# Side-chain swaps in a nanobody against a Pyrobaculum transcriptional regulator

The target was a conjectural metal ion binding transcriptional regulator from Pyrobaculum.

Target sequence: MIDRVLGSPTKIKIILTLLQHGEMNLTELVKRVGTTQRTTIEQLNQLIRYGVVEVRQIGRMKLYRLAKNEAVIKTAEALAKLDKWLAQISPHTALSSE

Starting nanobody, numbered sequentially along its chain: EVQLLESGGGEVQPGGSLRLSCAASGFTLSEYAMSWYRQAPGKQREWVSVIYVGGYTSYAESVKGRFTISRDNAKNTLYLQMSSLRAEDTAVYYCAKIEVYDDDGDADYWGQGTLVTVKP

Predicted complex (target, then binder):
């Protein structure tokens, strides 16, 4: 199951984005992830299926957030720590975007 | 074509129990997050519970400890076991397949619903 959750760069970026910025609507998530809406939706749906990302509906507005599950949050935090460490030993150029 | 058929509703006394069923066709229920929603007269539809592919479940605070979502993958059927029912649980209950299509994409995957009436 973990390979289906962490098996793509886009899924990892969704997880880290929601960890860093909290819940948001689809339009904002697509903007921050930096890929197409179609790709973001495809990858987001896989995270929703396994309960890593939750959908909260307020009227007709849908908000996406990391599940409040301890395993999900601790894993996302560990990925963020590893990402920071990798940036120190393999610096990404300032020209890269998320 | 996706179809969801809810059943098992009816009238019960406060404190009673019911089990709702949702037969799915046109897709494999175990491959998706599946939810129950409810709508009381004159109110917006509200989320009740969800079960995810890995079997993790979550509940609205108002039903936590009283309702249990489950599924039978062999029958392609979702369940909601309701107990300790209260008057405020009176609503039409819907099952839903959870999938993002775009900002507007939730209208095509819920059925006609099943009415649960808890007598005052």
């Amino acid at each position: 199951m973990i390979d289906r959750v962490l098996g793509s760069p886009t899924k990892i970026k969704i997880i880290l984005t929601l960890l860093q910025h909290g819940e948001m609507n689809l339009t904002e998530l697509v903007k921050r992830v930096g890929t197409t809406q179609r790709t973001t939706i495809e990858q987001l749906n896989q995270l929703i299926r396994y309960g890593v990302v939750e959908v909260r509906q307020i009227g007709r507005m849908k908000l996406y957030r990391l599940a409040k599950n301890e395993a999900v949050i601790k894993t996302a935090e560990a990925l963020a720590k590893l990402d920071k460490w990798l940036a120190q030993i393999s610096p990404h150029t300032a020209l890269s975007s998320e | 074509e996706v179809q969801l058929l809810e059943s098992g509703g009816g009238e019960v006394q406060p404190g009673g129990s019911l089990r709702l069923s949702c037969a799915a066709s046109g897709f494999t229920l175990s491959e998706y997050a599946m939810s129950w929603y409810r709508q009381a007269p004159g109110k917006q539809r509200e989320w009740v519970s969800v079960i995810y592919v890995g079997g993790y479940t979550s509940y609205a605070e108002s039903v936590k400890g009283r309702f249990t979502i489950s599924r039978d993958n062999a029958k392609n059927t979702l369940y909601l076991q309701m107990s300790s029912l209260r008057a405020e649980d009176t609503a039409v209950y819907y099952c839903a397949k959870i999938e993002v299509y775009d900002d507007d994409g939730d209208a095509d995957y819920w059925g006609q619903g099943t009415l649960v009436t808890v007598k005052p």

All structures and binding effects described here are model predictions, and experiments might show something different.

## Round 1: Position 101

Swapping the binder's tyrosine 101 to threonine, in CDR3, left predicted binding about the same. Tyr101 had only grazed target Ile41, and Thr101 brushed target Leu26 and Ile41, while binder Val100 gained packing against target Leu44. The aromatic ring apparently contributed little here. The starting design remained the current lead.

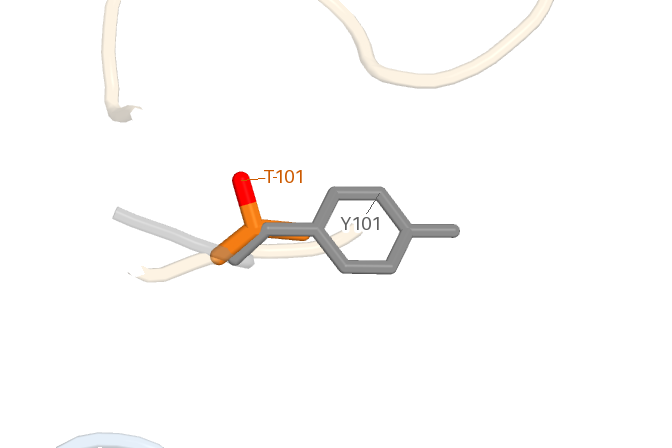
Tyrosine 101 to threonine, with the old side chain gray and the new one orange; target residues, blue in other close-ups, are too distant to be drawn. These views use one predicted model apiece and draw its polar contacts as dashes; the discussion ignores those that don't recur across predictions.

## Round 2: Positions 31 and 99

Glutamate 31 to tyrosine in CDR1, together with glutamate 99 to histidine in CDR3, gave a far poorer predicted binder. Both glutamates had lightly touched target Arg49, and Glu99 also reached target Asn45 and Lys62. The variant could not be placed reliably on the target. Removing negative charges near basic residues may have hurt, but neither swap was tested alone.

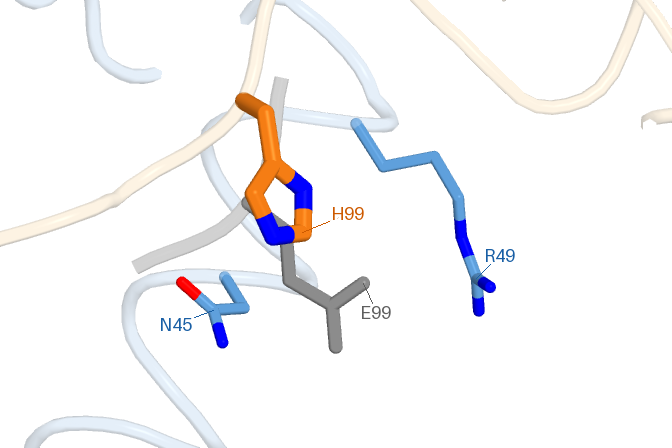
Glutamate 99 to histidine, with target Asn45 and Arg49.

## Round 3: Position 98

The modelled interface deteriorated with isoleucine 98 to threonine in CDR3. Ile98 had made light contact with target Ile48 and Val55, and the variant had no dependable pose. A smaller, more polar side chain probably suited these hydrophobic neighbours less well, so isoleucine stayed.

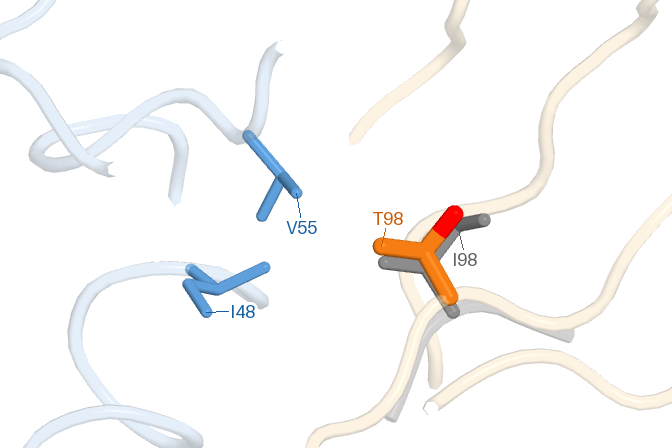
Isoleucine 98 to threonine, with target Ile48 and Val55.

## Round 4: Positions 56 and 108

Tyrosine 56 to arginine in CDR2 was paired with aspartate 108 to phenylalanine in CDR3, and the modelled interface improved. Tyr56 had skimmed target Glu54 and Asn69, whereas Arg56 formed a hydrogen bond to the backbone of target Gly51. Asp108 had lacked a stable contact, but Phe108 packed against Val55, Gln57 and Lys62 on the target's strands. Binder Ile98 also settled against target Ile48.

Arginine can donate hydrogen bonds at the end of a long side chain, and a phenyl ring can cover both valine and the carbon stems of polar residues. Either swap could therefore have helped. Both were carried forward in the current lead.

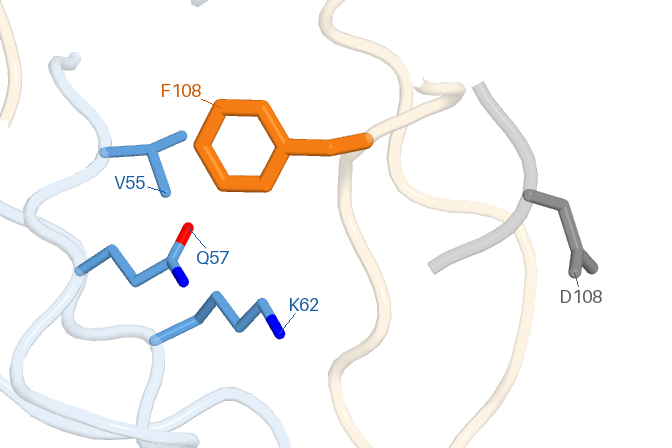
Aspartate 108 to phenylalanine, with target Val55, Gln57 and Lys62 and the old binder superimposed on the new pose.

## Round 5: Position 33

With alanine 33 to leucine in CDR1, the nanobody became a much poorer predicted binder. Ala33 had rested against target Ile48, and no trustworthy pose emerged for the variant. Although leucine is chemically a good partner for isoleucine, it may have been too bulky to fit without disturbing the interface. Alanine was retained.

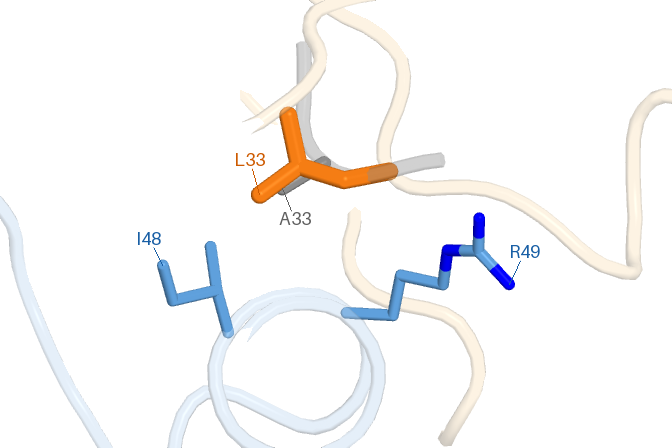
Alanine 33 to leucine, with target Ile48 and Arg49.

## Round 6: Positions 52 and 107

Combining tyrosine 52 to histidine in CDR2 with alanine 107 to tyrosine in CDR3 made the modelled interface deteriorate sharply. Tyr52 had lain against target Arg49, Tyr50 and Gly51, where a helix ends, and Ala107 had grazed target Val55, Lys62 and Tyr64. The variant's placement was too uncertain to show new contacts. Poorer coverage at 52 and crowding at 107 were both plausible causes, and the pair was dropped.

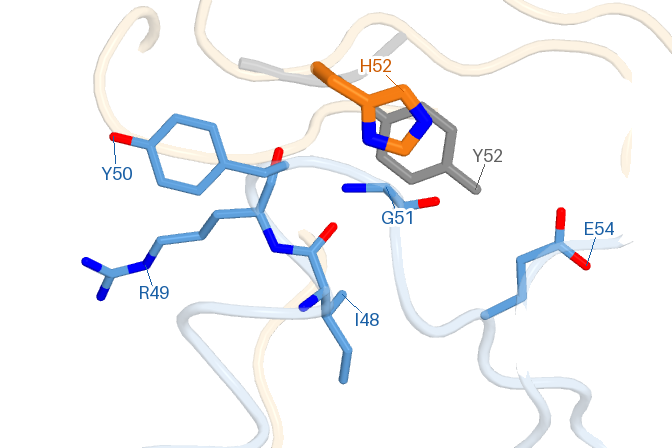
Tyrosine 52 to histidine, with target Ile48, Arg49, Tyr50, Gly51 and Glu54.

## Round 7: Positions 31 and 52

Tyrosine 52 to histidine, this time with glutamate 31 to glutamine, produced a poorer predicted binder. His52 still packed against target Arg49, Tyr50 and Gly51, and Gln31 kept the light touch on Arg49, so the contacts did not explain the decline. The smaller ring or the lost charge may have mattered. The current lead was unchanged.

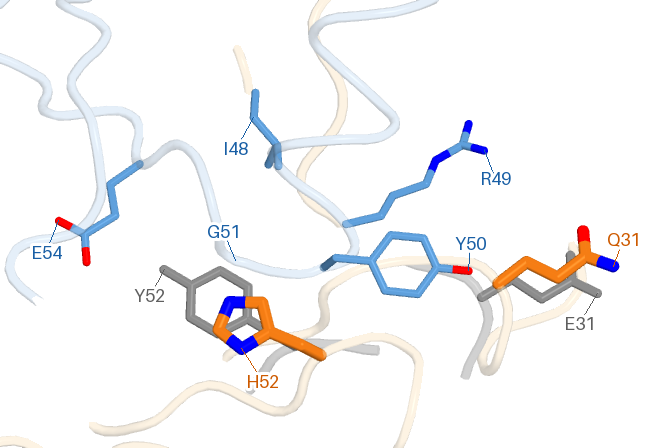
Tyrosine 52 to histidine and glutamate 31 to glutamine, with target Ile48 through Gly51 and Glu54.

## Round 8: Position 105

After glycine 105 to tyrosine in CDR3, the modelled interface deteriorated. Gly105 had brushed target Leu26, Lys62 and Tyr64. Tyr105 made a backbone hydrogen bond to Lys62, and binder framework residue Tyr37 gained a bond to the backbone of target Gln57. However, binder Ile98 lost its packing against target Ile48, as did binder Val100 against target Ile41. Replacing the flexible glycine may have reshaped the loop at a cost the new bonds could not repay, and the swap was not kept.

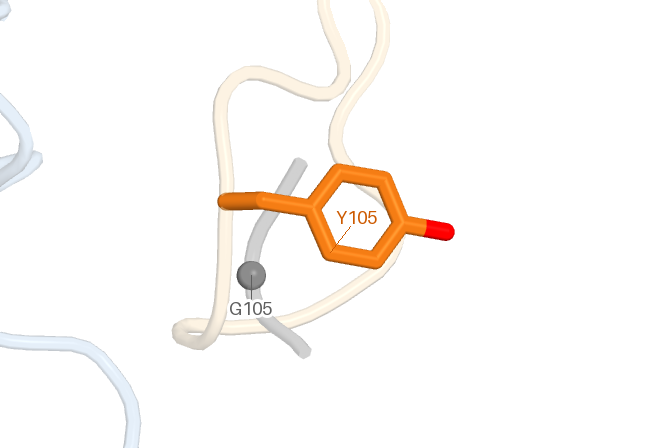
Glycine 105 to tyrosine, with the old binder superimposed on the new pose and no target residue near enough to draw.

## Round 9: Position 100

Valine 100 to isoleucine in CDR3 yielded a better predicted binder. Val100 had packed against target Ile41, Asn45 and Tyr64, with a backbone hydrogen bond to Asn45. Ile100 preserved all of this and also reached target Leu26, Leu44 and Ile48. Isoleucine keeps valine's branched shape while adding a carbon, which probably filled this largely hydrophobic, helical patch more completely.

Elsewhere, binder Tyr37 bonded to the backbone of target Gln57, framework Trp47 packed against target Arg56, and binder Asp103 made a backbone hydrogen bond to target Gln37. Binder Tyr52 lost its packing against target Arg49. This variant became the current lead.

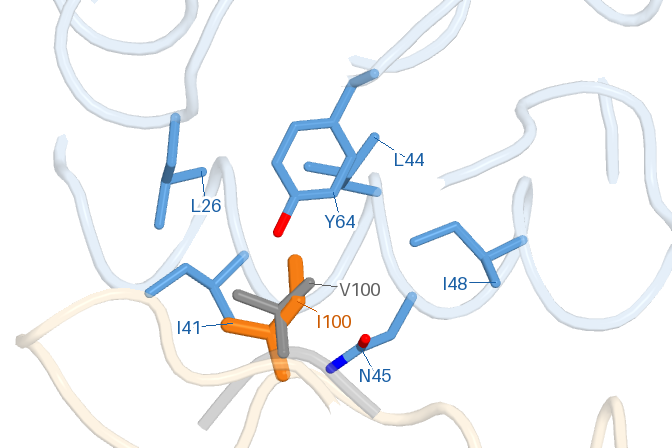
Valine 100 to isoleucine, with target Leu26, Ile41, Leu44, Asn45, Ile48 and Tyr64.

## Round 10: Positions 52 and 105

Tyrosine 52 to leucine and glycine 105 to leucine were introduced together, and the modelled interface deteriorated severely. Tyr52 had covered target Tyr50 and Gly51, while Gly105 had lightly touched target Leu26, Lys62 and Tyr64. Without a reliable pose, the loss of a flat ring could not be separated from the loss of loop flexibility. Neither leucine was adopted.

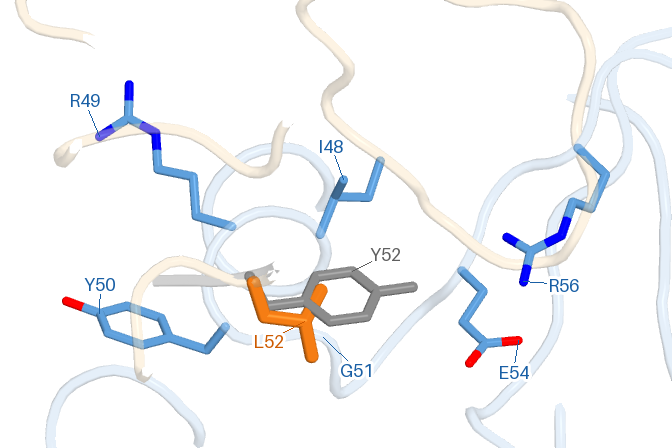
Tyrosine 52 to leucine, with the variant overlaid on the earlier design's pose beside target Ile48 through Gly51, Glu54 and Arg56.

## Round 11: Positions 100 and 103

The CDR3 swaps isoleucine 100 to tyrosine and aspartate 103 to threonine made a far poorer predicted binder. Ile100 had occupied the patch around target Ile41, Leu44 and Ile48, and Asp103 had bonded through its backbone to target Gln37. The variant could not be positioned with confidence. A large ring with a polar tip might not fit that patch, though the threonine could also have contributed. Both were discarded.

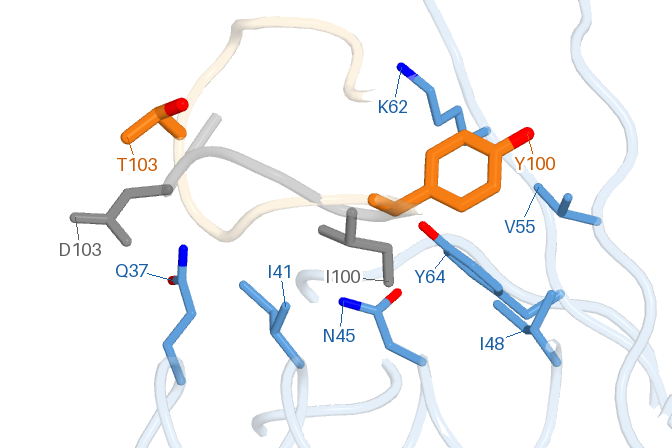
Isoleucine 100 to tyrosine and aspartate 103 to threonine, with target residues including Gln37, Ile41, Asn45, Ile48 and Tyr64.

## Round 12: Positions 106 and 108

When aspartate 106 to lysine accompanied phenylalanine 108 to leucine in CDR3, the modelled interface deteriorated greatly. Asp106 had formed a salt bridge with target Lys62, which the like-charged Lys106 hardly touched. Phe108 had spanned target Val55, Arg56, Gln57 and Lys62, but Leu108 only grazed Gln57. The framework contacts, from binder Tyr37 to target Gln57 and binder Trp47 to target Arg56, also disappeared. Either swap could have been costly, and the current lead stood.

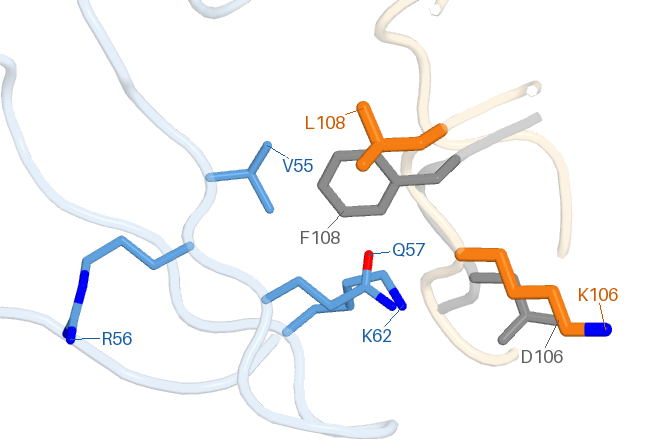
Phenylalanine 108 to leucine and aspartate 106 to lysine, with target Val55, Arg56, Gln57 and Lys62.

## Round 13: Position 108

Phenylalanine 108 to tyrosine resulted in a poorer predicted binder. Of phenylalanine's packing partners, Tyr108 kept only target Val55, and the framework contacts of Tyr37 and Trp47 were lost. New hydrogen bonds, from binder Arg56 to the backbone of target Tyr50 and from the backbone of binder Gly105 to target Tyr64, did not compensate. The added hydroxyl may have prevented the ring from seating as before, so phenylalanine stayed.

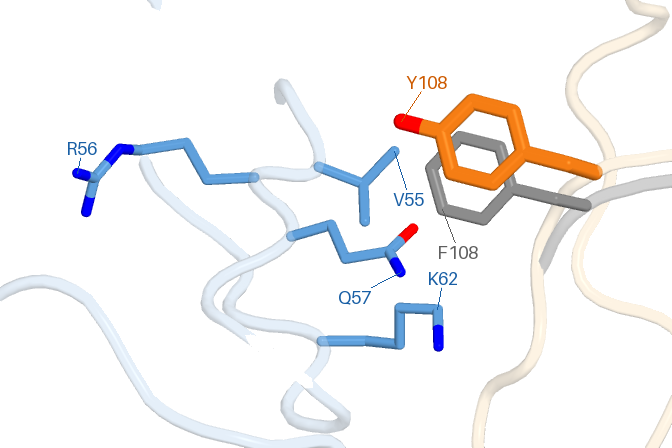
Phenylalanine 108 to tyrosine, with target Val55, Arg56, Gln57 and Lys62.

## Round 14: Position 108

On its own, phenylalanine 108 to leucine gave a much poorer predicted binder. Leu108 held no stable contact, the pose shifted, and the Tyr37 and Trp47 contacts vanished again. In the new arrangement, binder Ala33 met target Arg49, binder Asp103 met target Leu26, and binder Arg56 bonded to the backbone of target Tyr50.

This rejected swap was thus enough for a large decline without the charge reversal of round 12. Hydrophobicity alone seemed insufficient at 108, where a flat ring probably helped hold the framework against the target's strands.

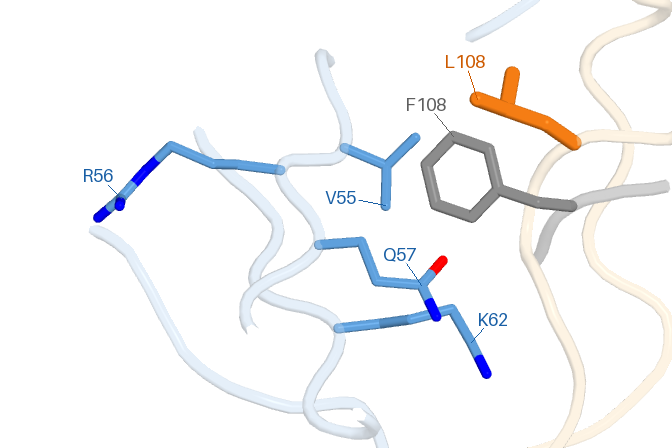
Phenylalanine 108 to leucine, with target Val55, Arg56, Gln57 and Lys62.

## Round 15: Positions 33 and 53

Alanine 33 to leucine was combined with valine 53 to alanine in CDR2, and the modelled interface deteriorated steeply. Leu33 packed against target Ile48 and Arg49, which Ala33 only brushed in the current lead. Ala53 retained valine's backbone-to-backbone hydrogen bond with target Arg49 and its packing against Arg49 and Tyr50.

The pose nevertheless moved. Binder Asp103 gained contacts with target Leu26 and Lys62, while binder Tyr37 and Trp47 lost theirs. Bulk at 33 may have displaced the nanobody, in keeping with round 5, although a cost from Ala53 could not be excluded. Neither swap was kept.

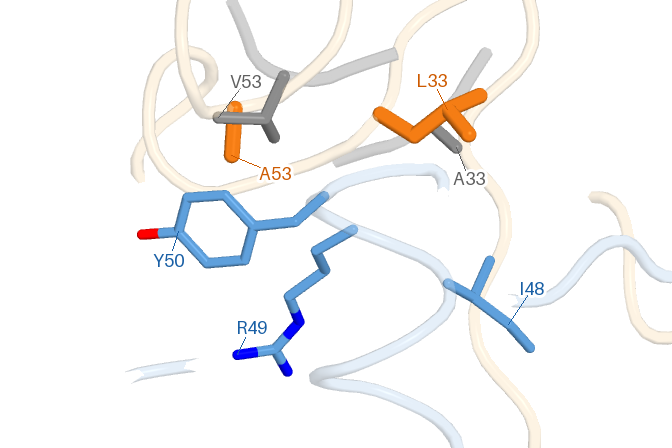
Valine 53 to alanine and alanine 33 to leucine, with target Ile48, Arg49 and Tyr50.

## Round 16: Positions 56 and 108

A nanobody carrying arginine 56 to tyrosine and phenylalanine 108 to leucine was a far poorer predicted binder. Tyr56 bonded to target Asn69, replacing arginine's bond to target Gly51, and Leu108 again found no steady partner. The pose shifted and the Tyr37 and Trp47 contacts were lost, while binder Asp103 and Gly105 engaged target Leu26 and Lys62, respectively. Because Leu108 alone had done similar damage, this discarded pair said little about position 56.

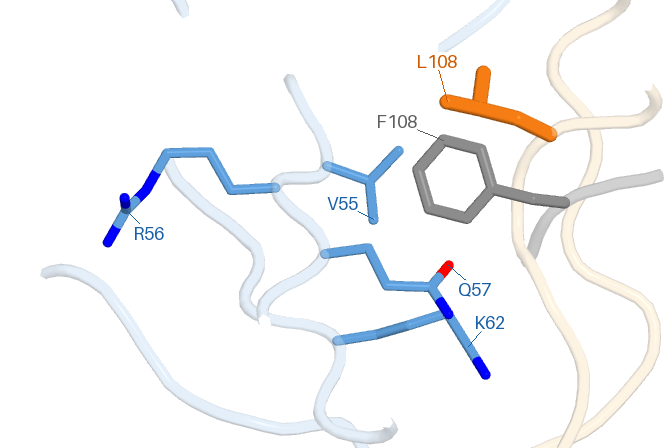
Phenylalanine 108 to leucine, beside target Val55, Arg56, Gln57 and Lys62.

## Round 17: Positions 54 and 101

With glycine 54 to leucine in CDR2 and tyrosine 101 to lysine in CDR3, the modelled interface improved. Neither old residue had a persistent contact in the current lead. Leu54 now packed against target Met1 and Tyr50, both suitable partners for a hydrophobic side chain, while Lys101 just grazed target Ile41. Target Glu54 gained packing and a hydrogen bond from binder Tyr52, plus a salt bridge with binder Arg56.

In exchange, binder Val53 stopped packing against target Tyr50, and binder Ile100 against target Leu26. The contacts suggested a larger role for Leu54, but the swaps were not separated. Both entered the current lead.

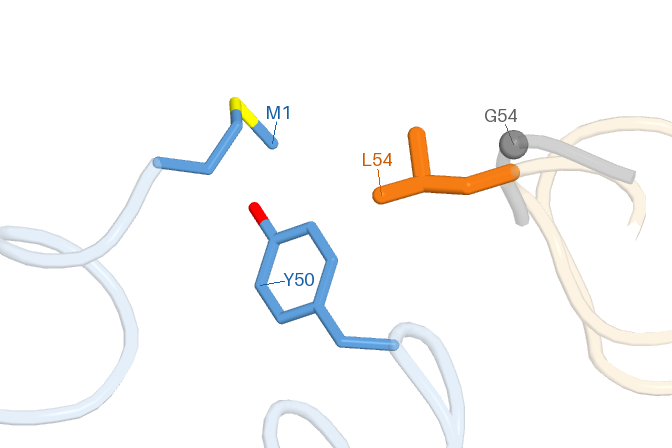
Glycine 54 to leucine, with target Met1 and Tyr50.

## Round 18: Position 52

Tyrosine 52 to isoleucine left the nanobody a much poorer predicted binder. Ile52 still lay against target Tyr50 and Gly51 but lost both the packing and the hydrogen bond with target Glu54. The Tyr37 and Trp47 contacts also went, although binder Asp102 gained a backbone hydrogen bond to target Gln37. This isolated swap suggested that tyrosine's ring and hydroxyl offered a fit that histidine, leucine and isoleucine could not match. Tyrosine was retained.

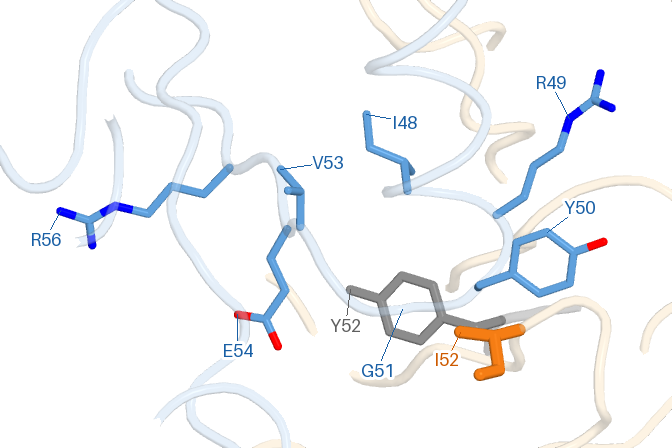
Tyrosine 52 to isoleucine, with target residues including Arg49, Tyr50, Gly51 and Glu54.

## What this target wants from a binder

The round 17 design was the best of the series and a far better predicted binder than the start. It differed from the start by Leu54, Arg56, Ile100, Lys101 and Phe108.

Final sequence: EVQLLESGGGEVQPGGSLRLSCAASGFTLSEYAMSWYRQAPGKQREWVSVIYVLGRTSYAESVKGRFTISRDNAKNTLYLQMSSLRAEDTAVYYCAKIEIKDDDGDAFYWGQGTLVTVKP

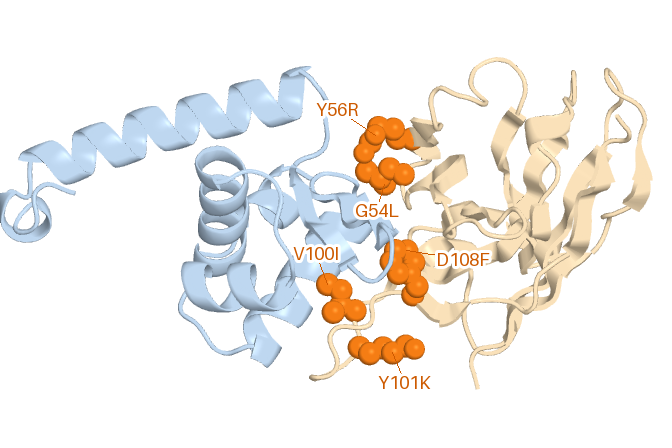
The whole final complex, with the target pale blue, the binder pale orange and the side chains that differ from the start as orange spheres.

The predictions favoured a branched hydrophobic side chain at binder position 100, with isoleucine preferred to valine against target Ile41, Leu44, Ile48 and Tyr64, and with binder Ile98 alongside. On the target's strands they favoured phenylalanine at 108, accompanied by framework contacts from Tyr37 and Trp47. Around target Tyr50, Gly51 and Glu54 they favoured tyrosine at 52. Hydrophobic Leu54 and positively charged Arg56 completed that part of the binder, although each arrived with another swap. Position 101 appeared tolerant.

The predictions argued against leucine's bulk at 33, polar threonine at 98, an aliphatic residue at 52, a large side chain in place of Gly105, and leucine or tyrosine at 108. Evidence against tyrosine at 100 or removal of the binder's acidic residues came only from paired swaps. Overall, the favoured designs extended the packing while preserving the main existing contacts, since new hydrogen bonds did not rescue variants that lost the framework's hold on the target.